Student: The target is pyrimidine/purine nucleoside phosphorylase from Nocardia farcinica.

Target sequence: MSKFENVSVAKKANVYFDGACVSHSIEFPDGTAKSVGVILPATLTFGTTAPEVMELVEGHCRVTLPGADAPVTFRGGESFEVPADSEFTIEVLETVHYVCHYG

Starting antibody Fv, with heavy (HC) and light (LC) chains each numbered sequentially: VH: EVQLVQSGAEVKKPGASVKVSCKASGYAFTSYFIHWVRQAPGQGLEWIGGIFPKDGETYYRRKFQGRVTMTADTSTSTVYMELSSLRSEDTAVYYCARESPGGGPYLGAFPYWGQGTLVTVSS VL: DVQVTQSPSSLSASVGDRVTITCRSSQSALLPEGYDALSWYLHKPGKAPQLLIYDASELESGVPDRFSGSGSGTDFTLTISSLQPEDFATYYCLQFEIGTRTFGQGTKVEIK

The predicted pose of the binder on its target:
Amino acid sequence: MSKFENVSVAKKANVYFDGACVSHSIEFPDGTAKSVGVILPATLTFGTTAPEVMELVEGHCRVTLPGADAPVTFRGGESFEVPADSEFTIEVLETVHYVCHYG
Amino acid sequence: EVQLVQSGAEVKKPGASVKVSCKASGYAFTSYFIHWVRQAPGQGLEWIGGIFPKDGETYYRRKFQGRVTMTADTSTSTVYMELSSLRSEDTAVYYCARESPGGGPYLGAFPYWGQGTLVTVSS
Amino acid sequence: DVQVTQSPSSLSASVGDRVTITCRSSQSALLPEGYDALSWYLHKPGKAPQLLIYDASELESGVPDRFSGSGSGTDFTLTISSLQPEDFATYYCLQFEIGTRTFGQGTKVEIK
């Protein structure tokens, strides 16, 4: 089981879409920010400021990125990038466990 | 401790350019947007634009498009804002600010700011 | 273009007064995620702006609890429950939108 060590964890969770997505923000000693979270089966649209790498630890989803004509399927062990200052839509088919890498 | 330290005051003539620097420390420089905000005398805060240092991607308010260029030097953790074709109306204090990169409730907030740089444009 | 209008533009108050400042946007700040992309700042001449409130109502770490924020969507309020000498400043709201960030025009709080 992979894990992050020596991180500060925000005690209050980020709750999106009435609980369909929940995450905790974490901060490394060097100031690097990430979040660790879960997305239940749902179709959700998220906005971004910094670009993101969405690392899927587990799950199954279809993702529509800015400018894409069609969704792309992703599963656990895969990742996708989201441009800065944009949005993406994720259709979760099986519960997603993720790490969001900012920047 | 997160710090943004800006270059010193500048005096310029109309038509010239100015380049203001913002040196960052205490955090992962490449992972956070840096924005530029100005305040002209007697006026409110005005967003100019922002840059993401890792890839140099920039976003400018339309009013400044064509006159502003933002760059980042990851080796020195420094962001630059250059404003060209200066007019007297560009006289202002210029601030850099770090935007929160995370999703959730902090999205789009500016928790850290530089000390400000006065740019005076006079004939 | 998003317009963000603060009211009043200025006010005079005494230490201990309750102060209320409003921010109204032409476009909703409520994100699909369920957060309001609106934050409040304090700004004094010669100093950098200071974040007070994010997500319309969440108090930034280290900010005194006499500051509070409320509202959602297009209408927002910053309240100072008992004004202190250090609170005489100009206050700004900031709205995030994809592609832009928009400040309100500011509200100057002056000592009476």

All structures and binding effects here come from computation, not experiment.

Which direction does binding move with HC G102I/LC G99R?

Tutor: Sharply downward, by prediction. HC G102 only grazes target Y102, while the backbone of LC G99 hydrogen-bonds to target D85. The mutant cannot be placed reliably, so its contacts are unknown. Either glycine may offer room or a backbone shape that a bulky residue cannot.

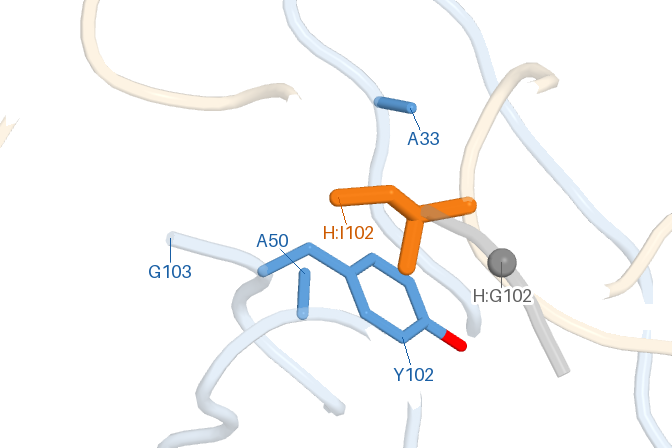
HC G102I near target A33, A50, Y102 and G103, with the old side chain gray, the new orange and the target's residues blue. These views use one predicted model apiece and draw its polar contacts as dashes; only those that persist from model to model count as bonds in the text.

Student: Say what LC E97N/I98R does to the interaction with the target.

Tutor: Nothing notable; the predicted interaction holds. LC R98 lies against target D85, S86 and E87 like the isoleucine, adding a salt bridge to E87. However, LC N97 loses a faint contact with target D85, and LC R101 loses its salt bridge there, so the changes may cancel.

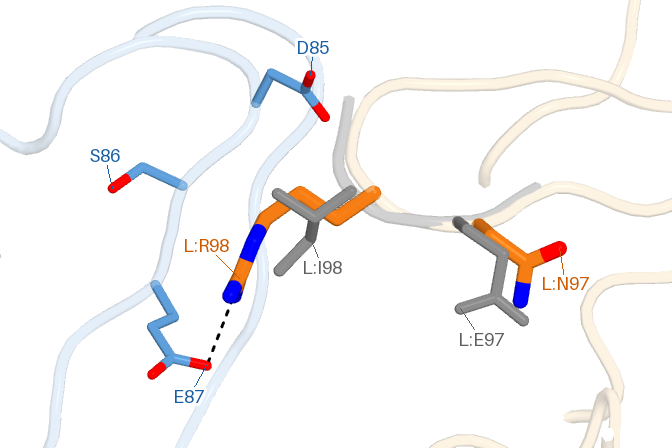
LC E97N/I98R beside target D85, S86 and E87.

Student: How's binding affected by HC L107I/LC P32F?

Tutor: It isn't, really, in the model. Leucine and isoleucine both rest on target T49. LC F32 keeps the proline's contact with target F17 and also reaches T45, while HC K54 loses a hydrogen bond to target G103. The starting design remains our reference.

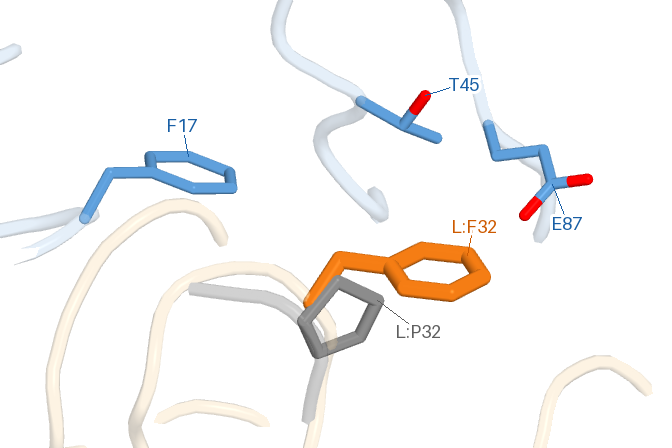
LC P32F with target F17, T45 and E87.

Student: Which way does binding move with HC S31R/HC G103E/LC E33Q?

Tutor: Nowhere; predicted binding stays about flat. Replacing residues that hardly reach the target, HC R31 hydrogen-bonds to the backbone of target G103, and HC E103 to target Y16, S23, S35, Y98 and Y102. LC Q33 keeps the glutamate's packing but drops its backbone bond to target F17. HC K54 and HC G104 also lose bonds, perhaps offsetting the gains.

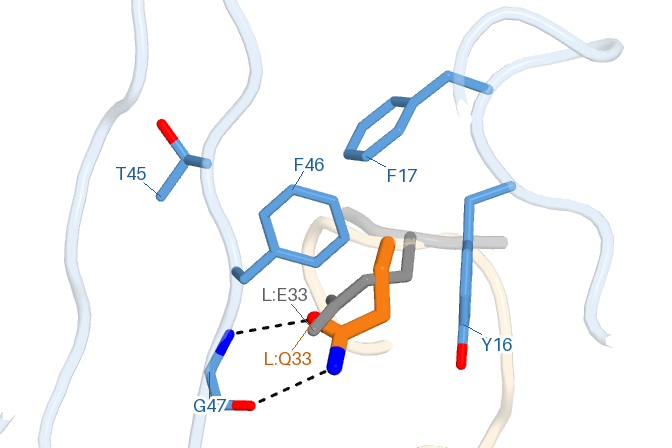
LC E33Q among target Y16, F17, F46 and G47.

Student: Say what just HC G103E/LC E33Q does to the interaction.

Tutor: It tightens the predicted interaction, and this mutant becomes the reference. Where glycine offers almost nothing, HC E103 hydrogen-bonds to target N14, S23, S35 and Y102, donors well suited to a carboxylate. LC Q33 sheds a charge while staying against target Y16, F17 and F46. Either mutation could be responsible.

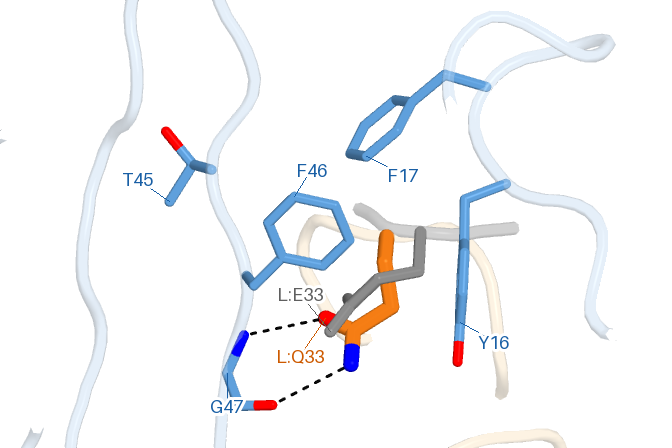
LC E33Q beside target Y16, F17, T45, F46 and G47.

Student: How's binding affected by HC A28P/S31R?

Tutor: Positively, by prediction, so both are carried forward. HC A28 touches target T32, whereas proline spans D30, G31 and T32 and may stiffen its loop. HC R31 trades serine's bond to the backbone of target Y102 for one to target G103. The earlier mutant containing HC S31R shows no gain, so the proline or the pairing may be what matters.

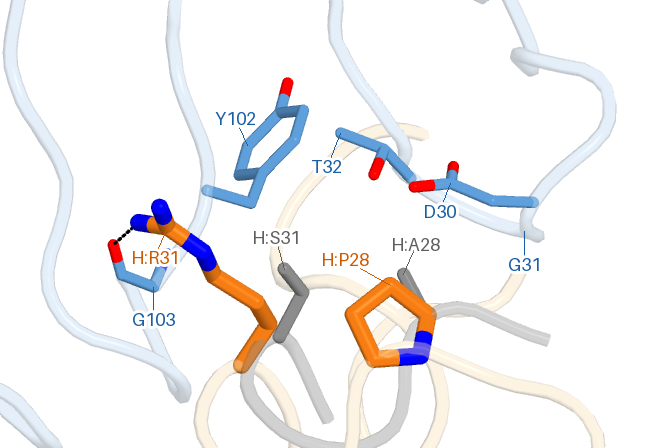
HC A28P/S31R with target D30, G31, T32, Y102 and G103.

Student: Which direction does binding move with LC Y35V/R101Y?

Tutor: Downward, in the model. LC V35 still meets target Y16 but lacks the hydroxyl to bond with the backbone of target V15. LC Y101 gives up the salt bridge to target D85 and merely brushes T49. Either lost polar contact could explain the decline.

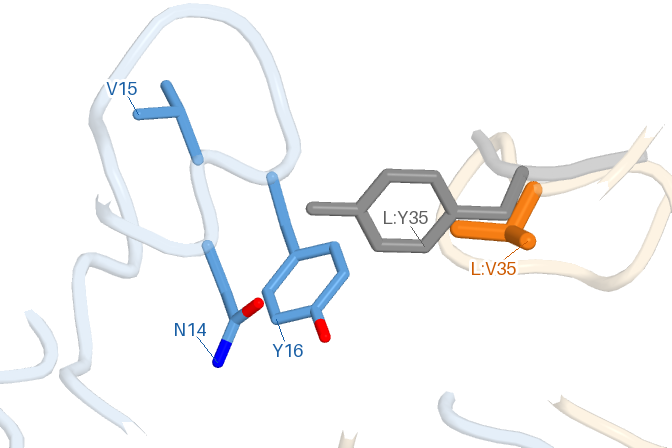
LC Y35V near target N14, V15 and Y16.

Student: Say what HC F33A/HC E103I/LC P32F does to the interaction.

Tutor: It is predicted to loosen it greatly, and no dependable structure emerges. In the reference, HC F33 covers target T49, A50 and A84, HC E103 makes a web of hydrogen bonds, and LC P32 touches target T45. Since LC P32F appears tolerated earlier, the HC mutations are likelier causes.

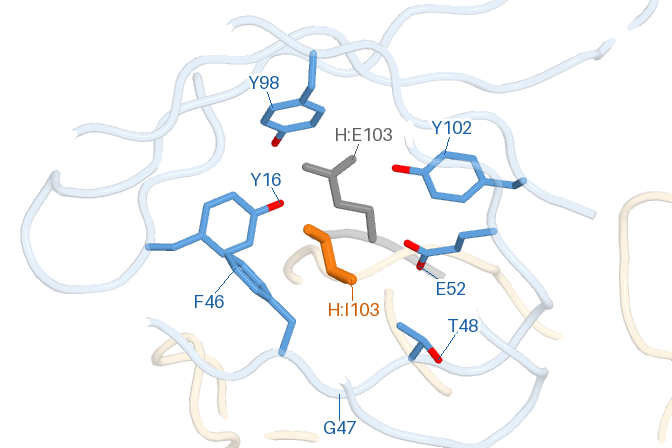
HC E103I among target Y16, F46, E52, Y98 and Y102.

Student: How's binding affected by HC L107I/LC L31M/LC E97R?

Tutor: Very positively, by prediction, making this the reference. LC L31 has no lasting contact, but the longer, flexible methionine reaches target G47. HC I107 sits more lightly on target T48 and T49 than leucine, and LC R97, like the glutamate, only skims target D85. The backbones of HC S100 and HC G102 gain bonds to target T49, suggesting that their loop settles differently, though no mutation is isolated.

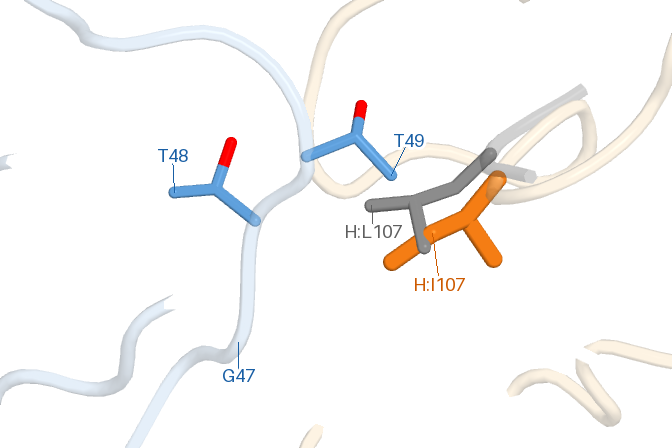
HC L107I beside target G47, T48 and T49.

Student: Which way does binding move with HC Y27R/LC Q33L/LC I98H?

Tutor: Steeply downward, by prediction, with no trustworthy placement to inspect. HC Y27 is only marginally in contact with target D30, but LC Q33 bonds to the backbone of target G47, and LC I98 lies along target D85 to E87. Leucine cannot make glutamine's side-chain bond, which is one possible cause.

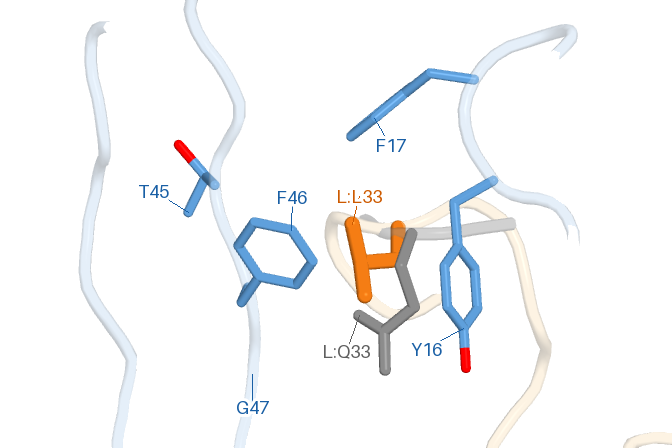
LC Q33L with target Y16, F17, F46 and G47.

Student: Say what HC R31N/E103I does to the interaction.

Tutor: It loosens the modelled interaction. The shorter HC N31 loses arginine's bond to target G103. HC I103 still nestles against target Y16 and F46 but cannot hydrogen-bond to Y102, and the loop's backbone bonds to target T49 disappear. Hydrophobic packing apparently does not make up for these losses.

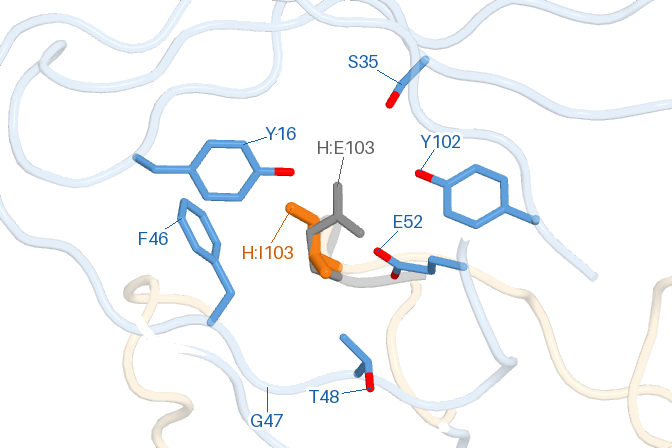
HC E103I near target Y16, F46, T48 and Y102.

Student: How's binding affected by HC E103G/I107L?

Tutor: Hardly at all, by prediction, so the reference stands. Glycine forfeits the glutamate's packing and its bond to target Y102, but also removes a negative charge near target E52. HC L107 rests more fully on target T49. Both mutations restore starting residues, which suggests that LC L31M/E97R supplies much of the earlier large gain.

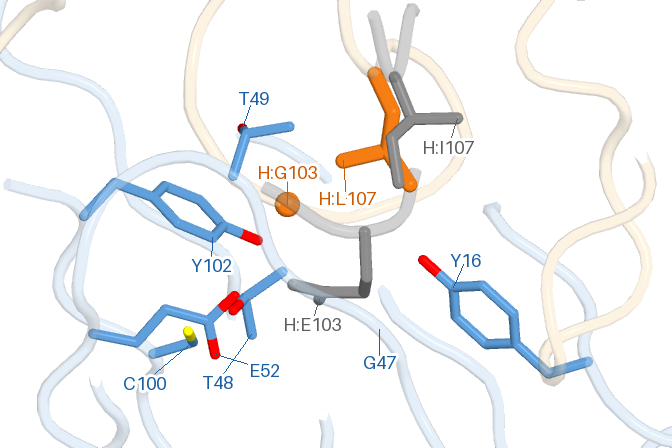
HC E103G/I107L with target Y16, T49, E52 and Y102.

Student: Which direction does binding move with HC P101I/LC R101K?

Tutor: Far downward, in the model. HC I101 adds target A50 to proline's contact with Y102, but HC F33 comes off target T49 and A50, possibly crowded out. LC K101 keeps the positive charge yet loses the salt bridge to target D85, so arginine's reach and shape may matter.

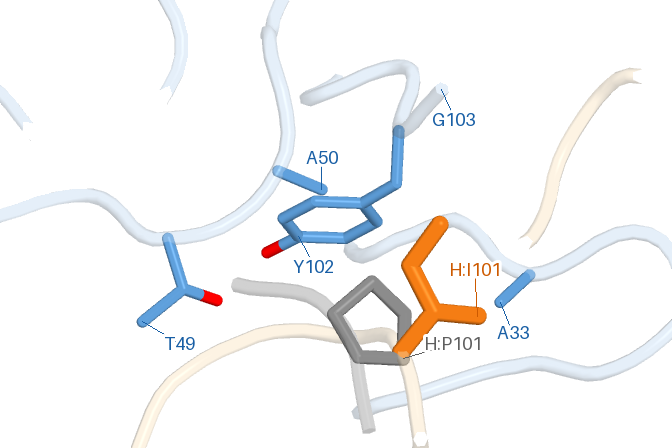
HC P101I among target A33, T49, A50 and Y102.

Student: Say what LC F96A/G99R does to the interaction.

Tutor: It loosens the predicted interaction severely. LC A96 scarcely reaches target T49, where the phenyl ring packs, and LC R99 leans on target D85 without glycine's backbone bond. Both mutants containing LC G99R fare badly, although neither tests it alone.

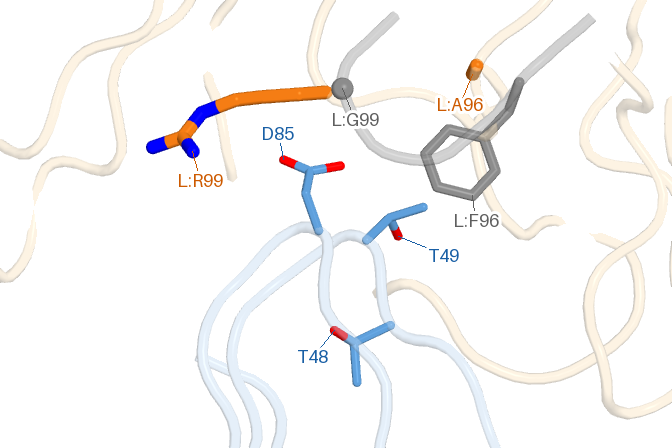
LC F96A/G99R beside target T48, T49 and D85.

Student: How's binding affected by HC F33V/LC F96T?

Tutor: Very negatively, by prediction. Both rings press on target T49, with HC F33 also covering A50 and A84. The valine only brushes target A50 and P51, and the threonine only brushes T49. Short, branched side chains probably cannot fill the same space.

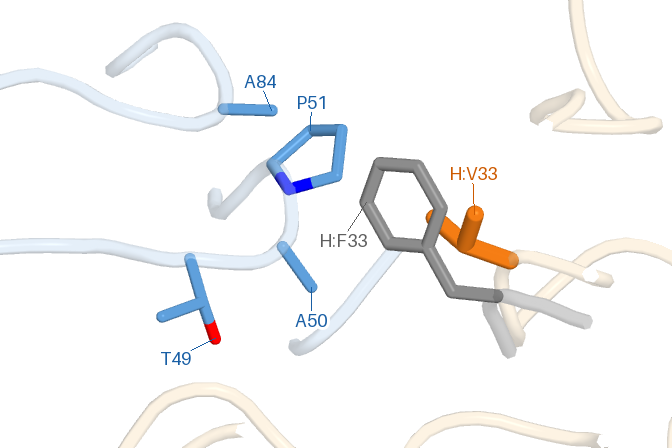
HC F33V near target T49, A50, P51 and A84.

Student: Which way does binding move with HC I107A/LC Q33E?

Tutor: Strongly downward, in the model, and the direct contacts explain little. HC A107 gives up only faint contacts with target G47 and T48, while LC E33 keeps glutamine's partners. Elsewhere, HC E99 and HC S100 lose their hold on target T49, so bulk at HC 107 may support that loop. The restored charge could also contribute.

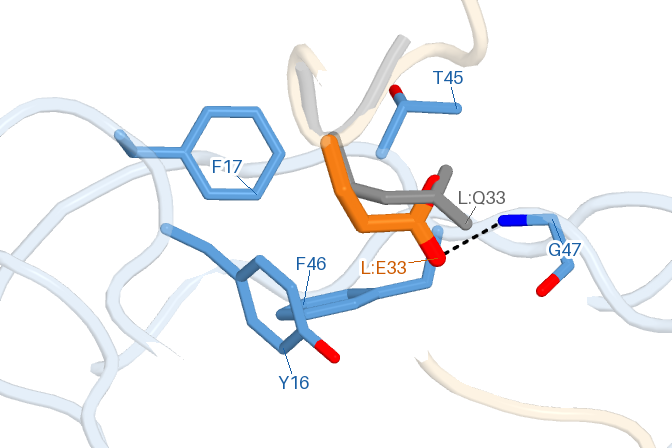
LC Q33E with target Y16, F17, F46 and G47.

Student: Which design comes out best overall?

Tutor: The one carrying HC A28P/S31R/G103E/L107I and LC L31M/E33Q/E97R. It is predicted to bind far better than the start, with a confidently modelled interface.

Its sequence: VH: EVQLVQSGAEVKKPGASVKVSCKASGYPFTRYFIHWVRQAPGQGLEWIGGIFPKDGETYYRRKFQGRVTMTADTSTSTVYMELSSLRSEDTAVYYCARESPGEGPYIGAFPYWGQGTLVTVSS VL: DVQVTQSPSSLSASVGDRVTITCRSSQSALMPQGYDALSWYLHKPGKAPQLLIYDASELESGVPDRFSGSGSGTDFTLTISSLQPEDFATYYCLQFRIGTRTFGQGTKVEIK

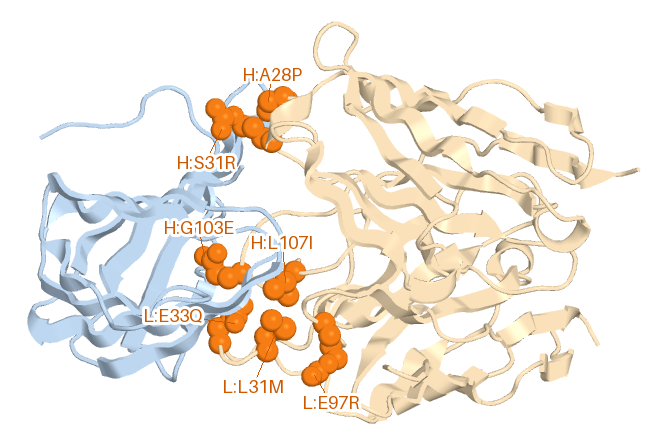
The whole final complex, with the target pale blue, the binder pale orange and side chains that differ from the start as orange spheres.

Student: What does this target want from a binder?

Tutor: The predictions favor surrounding target T49 with aromatic rings at HC 33 and LC 96 and backbone bonds from HC S100 and HC G102. Around target D85, they favor arginine at LC 101 and glycine at LC 99, with LC I98 packed alongside. Along target V15 to F17, F46 and G47, they favor side chains that both pack and hydrogen-bond, namely LC Q33 and LC Y35, with LC M31 nearby. HC P28 and HC R31 extend the interface to target T32 and G103, respectively.

There is some freedom: glutamate or glycine can serve at HC 103, and leucine or isoleucine at HC 107. The predictions disfavor shrinking the two phenylalanines or HC 107, adding bulk at HC 101, HC 102 or LC 99, and replacing hydrogen-bonding or salt-bridging side chains with hydrophobic ones. Because the mutations come in groups, each single-position preference remains an inference.